Target, a YD repeat-containing protein from Thiothrix (possibly a single domain of it): MAISKAVQRGTLIYIYDQNGEAVTSISAPSRLPTDGLKAYNAQSISVQKGALLYNYDKQGRQTGITPMGQQH

Starting antibody Fv: VH: QVQLVQSGAEVKKPGASVKVSCKASGYTSPADSNNWVRQAPGQGLEWMGWIIPNNGDTNYAQKVQGRVTMTADTSTSTAYMDLRSLRSDDTAVYYCAREVVLPYDNPTIMIDVWGQGTTVTVSS VL: DIVMTQTPLSLSVTPGQPASISCKSSQSLVDINGYDLLYWYLQKPGQPPQLLIYEASNRFSGVPDRFSGSGSGTDFTLKISRVEAEDVGIYYCMQLVDLPYTFGQGTKVEIK

Modelled complex:
């Protein structure tokens, strides 16, 4: 499975597979205007929370944290 | 067509625990989340929290944080809400409700299907 | 927490007449994509809530077109163009923009 799309609506980010099916969601409560979904590719999703970028795999499991400016 | 069927009514003493089940039948998606909402007699609706069954992530309302545990069994399409240290003001109807995202090209969110409700009465 | 304030809290309507319910939020309900995450529910006596309007103005499947939603930002309105006996119950607005999710106090609609 590869990520074809990730979209944030409200407090959740929805992850779609290459068949266009929503296959998981991840929590993304946002308190700052800059918080939320920032990027994705076929394998990962990046979510800003403050000054940090939280990375998730296609199953929605957190894989790491990087400083802003080291994306992808 | 999705239906959410909840477990039956419960009568409890203060200090006890209650576990309410919510079974989904029909089509479900791994991206769905399950919300729990309660309603005290003659009162409005109060959100308690949600669980994302596919990965087990939860968020709880602050008023019940520490007393509630929400779990899900994806093999049976059943979500559970366990409320501990019950007080008389926990007397309410407890609803589970499904939060979904609609079609790929214009994603739209909603809480569209609700269970029938489970009455929990806490009395001495 | 986002406070949702409904007015009126009770409404007695002659059958066939219009009804209007206001919902005001303490904060904007516009999400990061520009959508108003405001929802209207009807709870008929003895039943769970049922969805009427999603994202401020869209009727849910099967909801009669006498129900319409409008508004944006912090001010929203549900209108029933001609109230019928089956419309009796308590109407709630709800927001999905931030946790905890919150509801208005409810508006009880009765037939005279």
């Amino acid at each position: 499975m590869a990520i074809s799309k990730a979209v944030q609506r409200g407090t959740l980010i929805y992850i779609y597979d290459q068949n266009g099916e929503a296959v998981t969601s991840i929590s993304a409560p946002s308190r700052l205007p800059t918080d939320g979904l920032k990027a994705y590719n076929a394998q990962s999703i990046s979510v800003q929370k403050g000054a940090l970028l939280y990375n998730y795999d296609k199953q929605g499991r957190q894989t790491g944290i990087t400083p802003m400016g080291q994306q992808h | 067509q999705v239906q959410l069927v909840q477990s039956g009514a419960e009568v409890k003493k203060p200090g006890a625990s209650v576990k309410v089940s919510c079974k989904a039948s029909g089509y479900t998606s791994p991206a769905d989340s399950n919300n729990w909402v309660r309603q005290a007699p003659g009162q409005g609706l109060e959100w308690m929290g949600w669980i994302i069954p596919n990965n087990g992530d939860t968020n709880y309302a602050q008023k019940v944080q520490g007393r509630v545990t929400m779990t899900a069994d994806t093999s049976t399409s059943t979500a559970y809400m366990d409320l501990r240290s019950l007080r008389s003001d926990d007397t309410a109807v407890y609803y589970c409700a499904r939060e979904v995202v609609l079609p790929y090209d214009n994603p739209t969110i909603m809480i569209d299907v609700w269970g029938q409700g489970t009455t929990v009465t806490v009395s001495s | 927490d986002i406070v949702m304030t409904q007015t009126p809290l009770s409404l007695s309507v002659t059958p066939g007449q219009p009804a209007s319910i206001s919902c005001k939020s303490s904060q904007s309900l516009v999400d990061i994509n520009g959508y108003d995450l405001l929802y209207w529910y009807l709870q008929k006596p003895g039943q769970p809530p049922q969805l009427l309007i999603y994202e401020a103005s869209n009727r849910f499947s099967g909801v009669p077109d006498r129900f319409s939603g409008s508004g944006s930002g912090t001010d929203f309105t549900l209108k029933i163009s001609r109230v019928e006996a089956e419309d009796v119950g308590i109407y709630y607005c709800m927001q999905l923009v931030d946790l905890p999710y919150t509801f208005g106090q409810g508006t009880k609609v009765e037939i005279k």

The site spans strand residues of the target, including K5, V7, R9, L12, Y14, Y16 and V23 to S27, and loop residues such as G10, T11 and A22. Antibody residues carry H: for the heavy chain or L: for the light chain, and target residues have no prefix. Numbering is sequential along each chain.

At the start, CDR-H1 and CDR-H2 lie along A22 to S27, CDR-H3 reaches K5, R9, Y14 and Y16, and the light chain meets the turn around Q8 to T11. All structures and binding outcomes here are computed, and none has been tested by experiment.

## Mutant 1

Is H:E99Q predicted to bind better than the starting design?

Prediction: Yes, better.

The glutamate in CDR-H3 only grazes L12 and Y14, whereas glutamine hydrogen-bonds to Y14. H:L102 also gains a backbone hydrogen bond to Y16, while H:N54 loses its bond to T24. A neutral amide probably sits more easily than a charge beside these largely nonpolar side chains. This mutant becomes the running best.

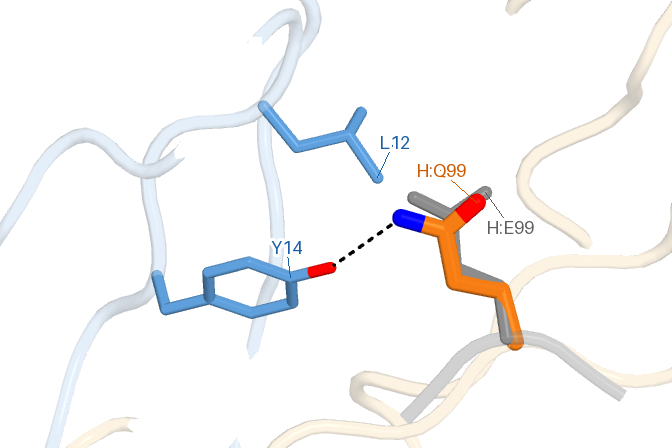
H:E99Q beside L12 and Y14, with the old side chain in gray, the new one in orange and target residues in blue. The close-ups each come from a single predicted structure, whose polar contacts are dashed; the text goes by what most predictions agree on, which may be fewer bonds.

## Mutant 2

Is H:Y27H/H:I52F/L:L37V a predicted gain, loss or neutral step for binding?

Prediction: A large loss.

In CDR-H2, H:I52 packs against L12 and I26, but phenylalanine rests on S25 instead. The other two positions lose their faint contacts. The hydrogen bonds from H:S29 to the A22 backbone and from H:Q99 to Y14 also disappear. The ring may fit poorly where isoleucine sat, though any of the three changes could contribute. None is kept.

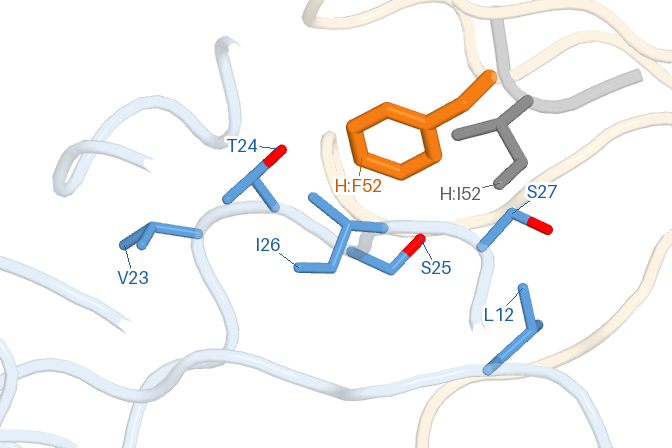
H:I52F with L12 and the target stretch from V23 to S27.

## Mutant 3

True or false: H:A31Y/H:I109D/L:D98Q is expected to outperform the running best in binding.

Prediction: False, it would fall far short.

Beforehand, H:A31 nestles against A22 and T24 and bonds to S25 through its backbone, H:I109 lies on R9 and Y14, and L:D98 hydrogen-bonds to S30. The mutant cannot be placed reliably on the target, so its contacts are unknown. Crowding by tyrosine or burial of aspartate are possible causes. The running best stays.

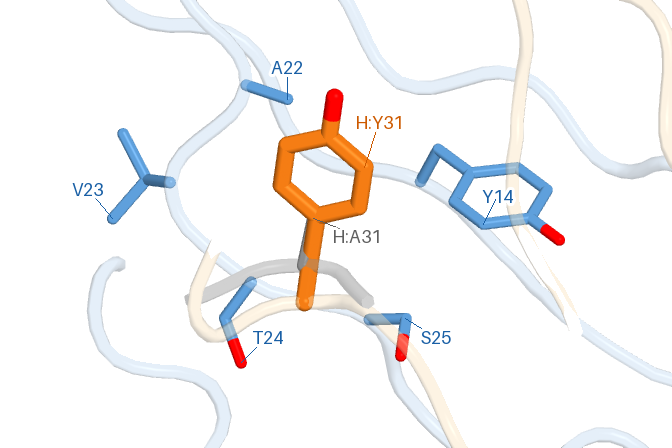
H:A31Y shown with Y14 and A22 to S25.

## Mutant 4

What is the predicted consequence of H:N106D for target engagement?

Prediction: Probably no change.

Neither asparagine nor aspartate holds a steady contact from this CDR-H3 position, so the added charge apparently has nothing to act on. The change is set aside.

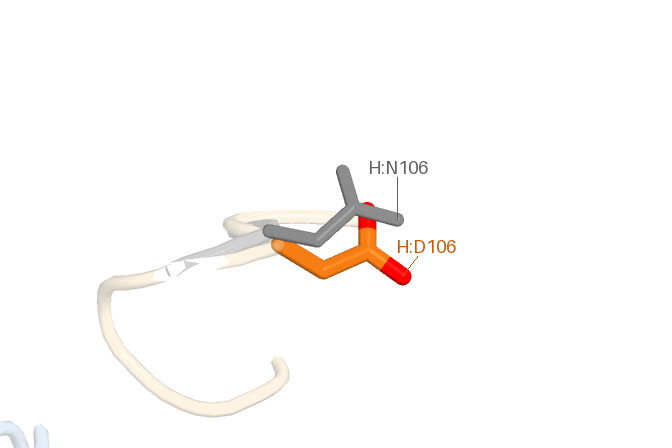
H:N106D, with no target residue near enough to be drawn.

## Mutant 5

Does H:L102I/H:I109T/L:N33G outperform the running best in predicted binding?

Prediction: Yes, it outperforms.

H:T109 preserves the packing on R9 and Y14 and adds a hydrogen bond to Y14, as H:Q99 gives up that bond and settles against L12. Threonine is branched like isoleucine but has a hydroxyl, which plausibly suits a tyrosine neighbor. H:W50 gains contact with T11, and H:N54 regains T24.

Position H:102 loses its bond to Y16, L:33 loses its bond to the Q8 backbone, and the salt bridges from L:D31 and L:E55 to R9 vanish. No single change can be credited, and all three enter the running best.

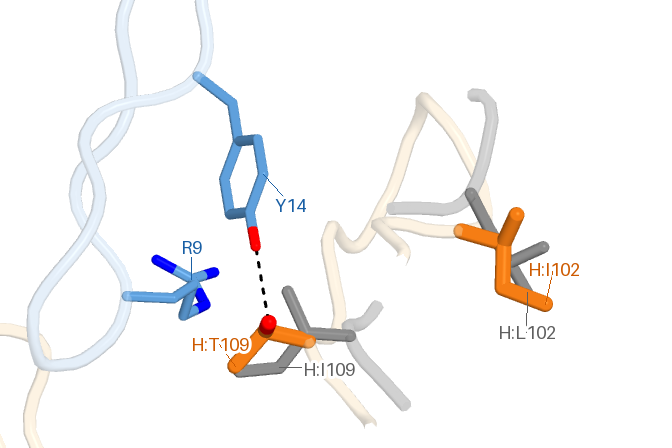
H:I109T and H:L102I, shown with R9 and Y14.

## Mutant 6

Is H:D105R/L:D31E/L:Y35F predicted to be the better binder?

Prediction: No, comparable.

Position H:105 only brushes K5 with either charge. In CDR-L1, L:E31 keeps the hydrogen bond to the G10 backbone and adds packing on R9. L:F35 lies against R9 as tyrosine did, suggesting that the hydroxyl is dispensable. The running best is unchanged.

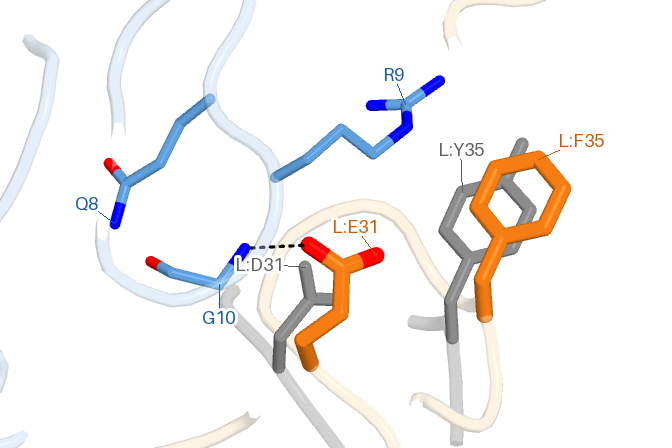
L:D31E and L:Y35F near Q8, R9 and G10.

## Mutant 7

How should H:V100W/H:V101M/L:L37S be labelled for predicted binding: gain, loss or neutral?

Prediction: Loss.

H:W100 touches Y14 no more than valine did, H:M101 extends from Y14 to Y16, and L:S37 loses light contact with R9 and G10. Both salt bridges to R9 return, but H:S29 and H:A31 lose their hold on A22, and H:P107 leaves K5. Extra bulk in CDR-H3 may displace the neighboring CDR-H1. These changes are dropped.

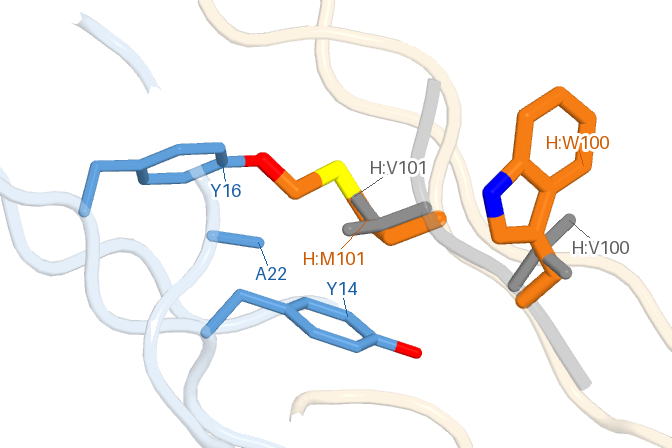
H:V101M and H:V100W with Y14, Y16 and A22.

## Mutant 8

True or false: H:S33T/H:P103G would beat the running best in modelled binding.

Prediction: True, it would outperform it.

H:P103 has no steady contact, while glycine makes a backbone hydrogen bond to Y16. H:D105 gains a backbone bond to K5, although H:P107 stops packing there. Removing the proline ring frees an amide hydrogen and loosens the chain, which may let CDR-H3 align with the target's strands. In CDR-H1, H:T33 grazes S25 as well as L12. The two effects cannot be separated, and both changes join the running best.

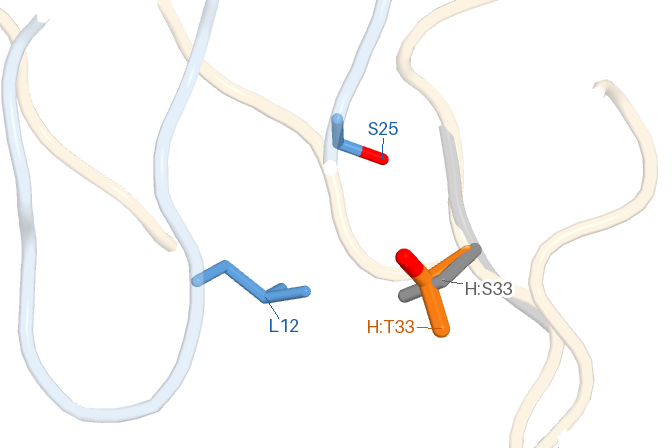
H:S33T next to L12 and S25.

## Mutant 9

What is H:A31S/L:V97H expected to do to target engagement?

Prediction: Probably nothing.

H:S31 retains alanine's contacts and adds packing on V23 and a hydrogen bond to the A22 backbone, so a small polar side chain appears to fit. L:H97, like valine, merely skims G10 and T11, now along with S30. H:N59 loses its bond to S27. Neither change is carried forward.

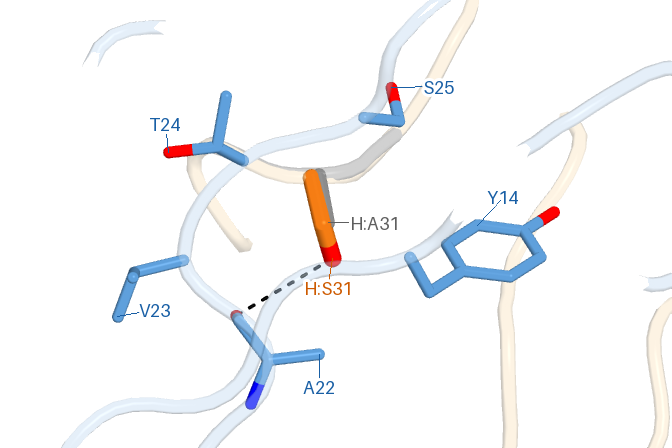
H:A31S with Y14 and A22 to S25.

## Mutant 10

Is H:V101I/L:Y35F/L:D98Y modelled to outperform the running best at binding?

Prediction: No, they perform alike.

H:I101 packs on Y14 as valine does, and L:F35 again covers R9. In CDR-L3, L:Y98 trades aspartate's salt bridge with R31 for packing on S30, while H:T109 loses its packing on Y14. One extra carbon at H:101 seems tolerable. The running best stands.

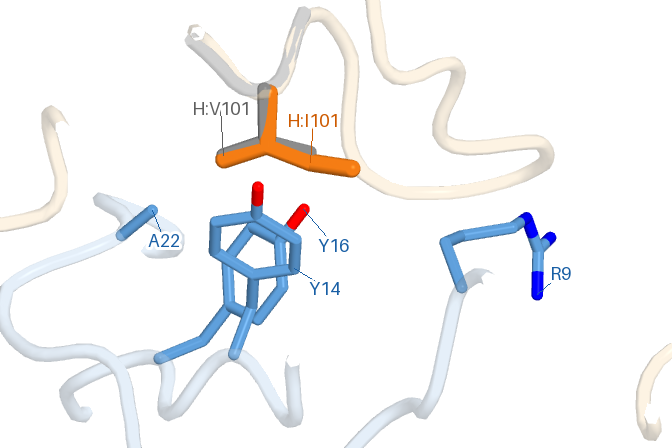
H:V101I among R9, Y14, Y16 and A22.

## Mutant 11

Is the H:V101W mutant predicted to bind better?

Prediction: No, worse.

Valine packs on Y14 alone, whereas tryptophan reaches V7, R9, Y14 and Y16 and hydrogen-bonds to Y16. Yet H:S29 loses its bond to A22, H:D105 loses its bond to K5, and H:T109 comes off R9. The large ring probably wins its own contacts by pushing its neighbors away. Valine stays.

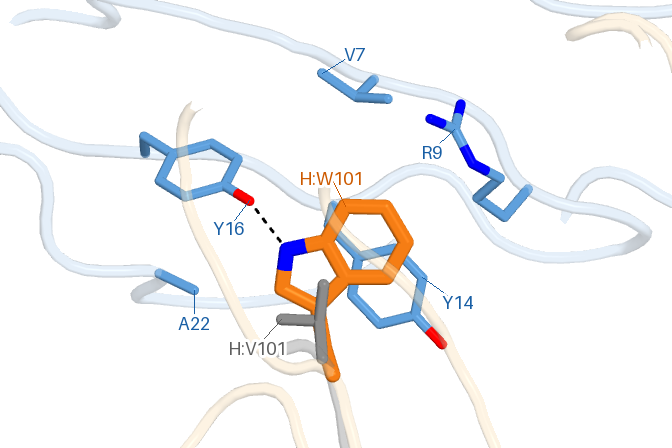
H:V101W with V7, R9, Y14, Y16 and A22.

## Mutant 12

Does H:N59F count as a gain, a loss or neutral in predicted binding?

Prediction: Neutral.

Asparagine in CDR-H2 hydrogen-bonds to S27, while phenylalanine finds no lasting contact. H:T33 packs more closely on L12. The S27 bond appears expendable, but the change is not adopted.

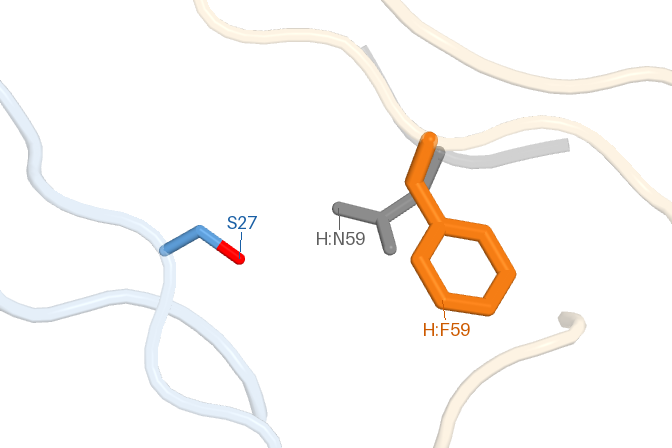
H:N59F near S27.

## Mutant 13

True or false: H:A31D/H:V101M/L:Y35V is predicted to bind more strongly than the running best.

Prediction: False, it would underperform.

H:D31 keeps alanine's contacts and also meets Y14, H:M101 adds R9 to Y14, and L:V35 still packs on R9. However, the bonds from H:S29 to A22 and H:D105 to K5 break, and L:Y101 stops packing on T11. Those same bonds broke with H:V101W, which casts suspicion on methionine's size, though the new charge or the missing ring could also matter. All three are discarded.

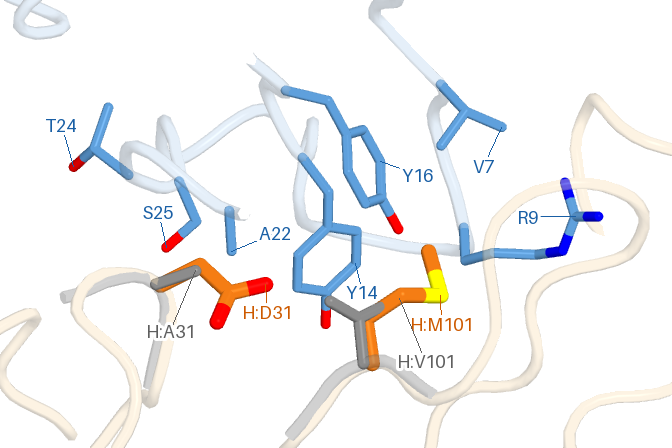
H:A31D and H:V101M with V7, R9, Y14, Y16, A22, T24 and S25.

## Mutant 14

How is H:N59I/H:Y104Q predicted to affect target engagement?

Prediction: Engagement probably stays the same.

H:I59 exchanges the S27 bond for packing on P29, and H:W50 and H:D57 bond to S27 instead. L:D98 gains a bond to the S30 backbone. H:Q104 loses tyrosine's bond to S4 and its packing on K5, but keeps the backbone bond to K5 and contact with Y16 and G20. Those surviving contacts may be the important ones. The running best remains.

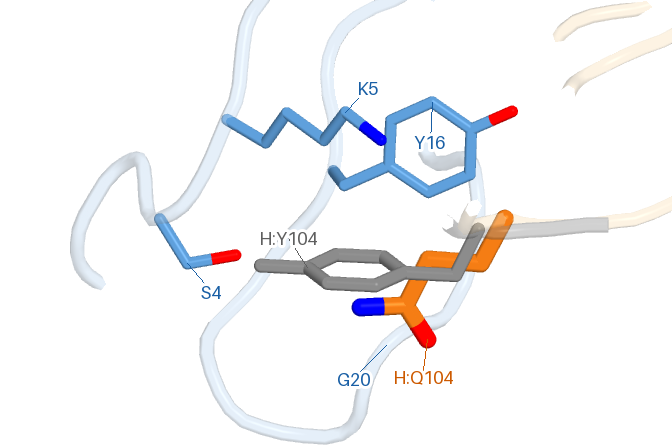
H:Y104Q with S4, K5, Y16 and G20.

## Mutant 15

Does L:D98E improve on the running best in computed binding?

Prediction: No, the two perform alike.

Aspartate pairs with R31, whereas the longer glutamate only brushes T11 and S30. As with L:D98Y, losing this salt bridge has no evident cost, perhaps because water competes for it. Aspartate is retained.

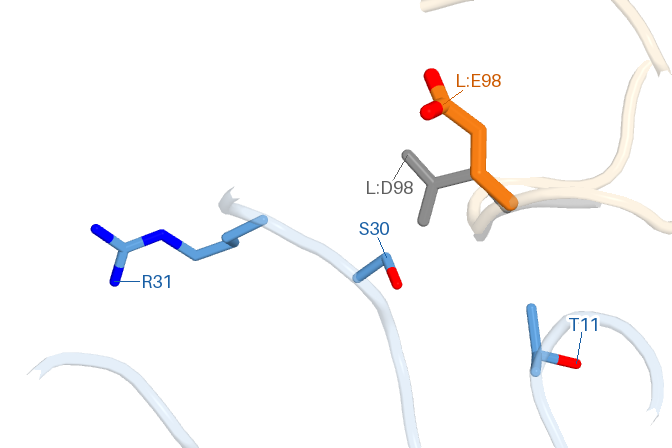
L:D98E near T11, S30 and R31.

## Mutant 16

Is H:I52P/H:Y104L/L:D31R predicted to be the better binder?

Prediction: No, worse.

H:I52 packs along S25 to S27, but proline hardly reaches that strand. L:R31 loses the bond to G10 and brings a positive charge toward the R9 region. H:N55 and H:N59 lose their bonds to S25 and S27, and L:I32 leaves Q8, despite new contacts from H:P53 to S25 and H:N54 to Q59. H:L104 keeps the same contacts as the tolerated glutamine, so the other two changes are likelier causes. None is kept.

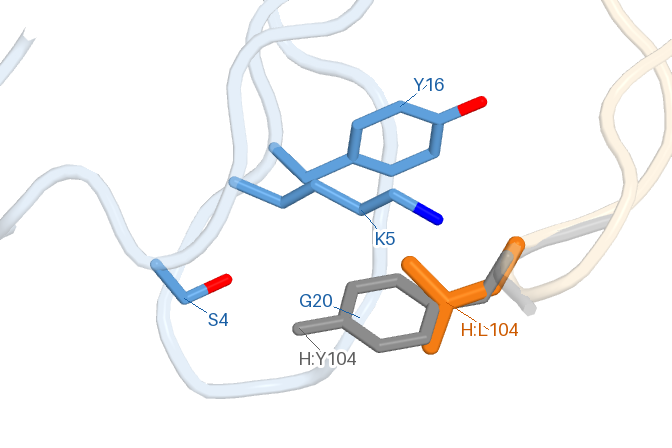
H:Y104L with S4, K5, Y16 and G20.

## The resulting design

The best design overall is mutant 8, carrying H:S33T/H:E99Q/H:L102I/H:P103G/H:I109T/L:N33G. It is predicted to bind far better than the start, with a confidently modelled interface.

Final sequence: VH: QVQLVQSGAEVKKPGASVKVSCKASGYTSPADTNNWVRQAPGQGLEWMGWIIPNNGDTNYAQKVQGRVTMTADTSTSTAYMDLRSLRSDDTAVYYCARQVVIGYDNPTTMIDVWGQGTTVTVSS VL: DIVMTQTPLSLSVTPGQPASISCKSSQSLVDIGGYDLLYWYLQKPGQPPQLLIYEASNRFSGVPDRFSGSGSGTDFTLKISRVEAEDVGIYYCMQLVDLPYTFGQGTKVEIK

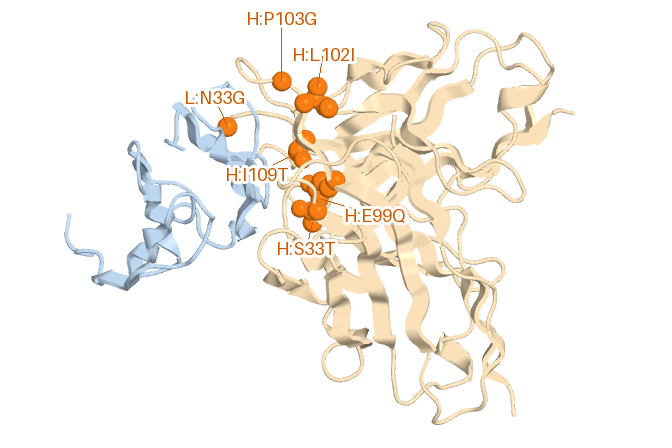
The whole final complex, with the target in pale blue, the binder in pale orange and side chains that differ from the start as orange spheres.

## What this target wants

The predictions favor a CDR-H3 that bonds through its backbone to K5, R9 and Y16, using H:G103, H:Y104, H:D105 and H:P107. Around L12 and Y14, they favor uncharged side chains of modest size: glutamine at H:99, valine or isoleucine at H:101, and threonine at H:109.

Along A22 to S27, the preferred designs keep a small residue at H:31, isoleucine at H:52, H:W50 against S27, and the hydrogen bond from H:S29 to A22, which disappears in several weaker mutants. On the light chain, they keep an acidic residue at L:31 beside G10, an aromatic ring at L:35 against R9, and L:L99 and L:Y101 on T11. Positions H:59, H:106 and L:98 appear forgiving, and the salt bridges to R9 and R31 seem optional.

The clearest thing to avoid is bulk at H:101, where added contacts come at the expense of neighboring ones. Tyrosine or aspartate at H:31, replacement of H:I52 or L:L37, aspartate at H:109 and arginine at L:31 are also suspect, though each appears only alongside other changes.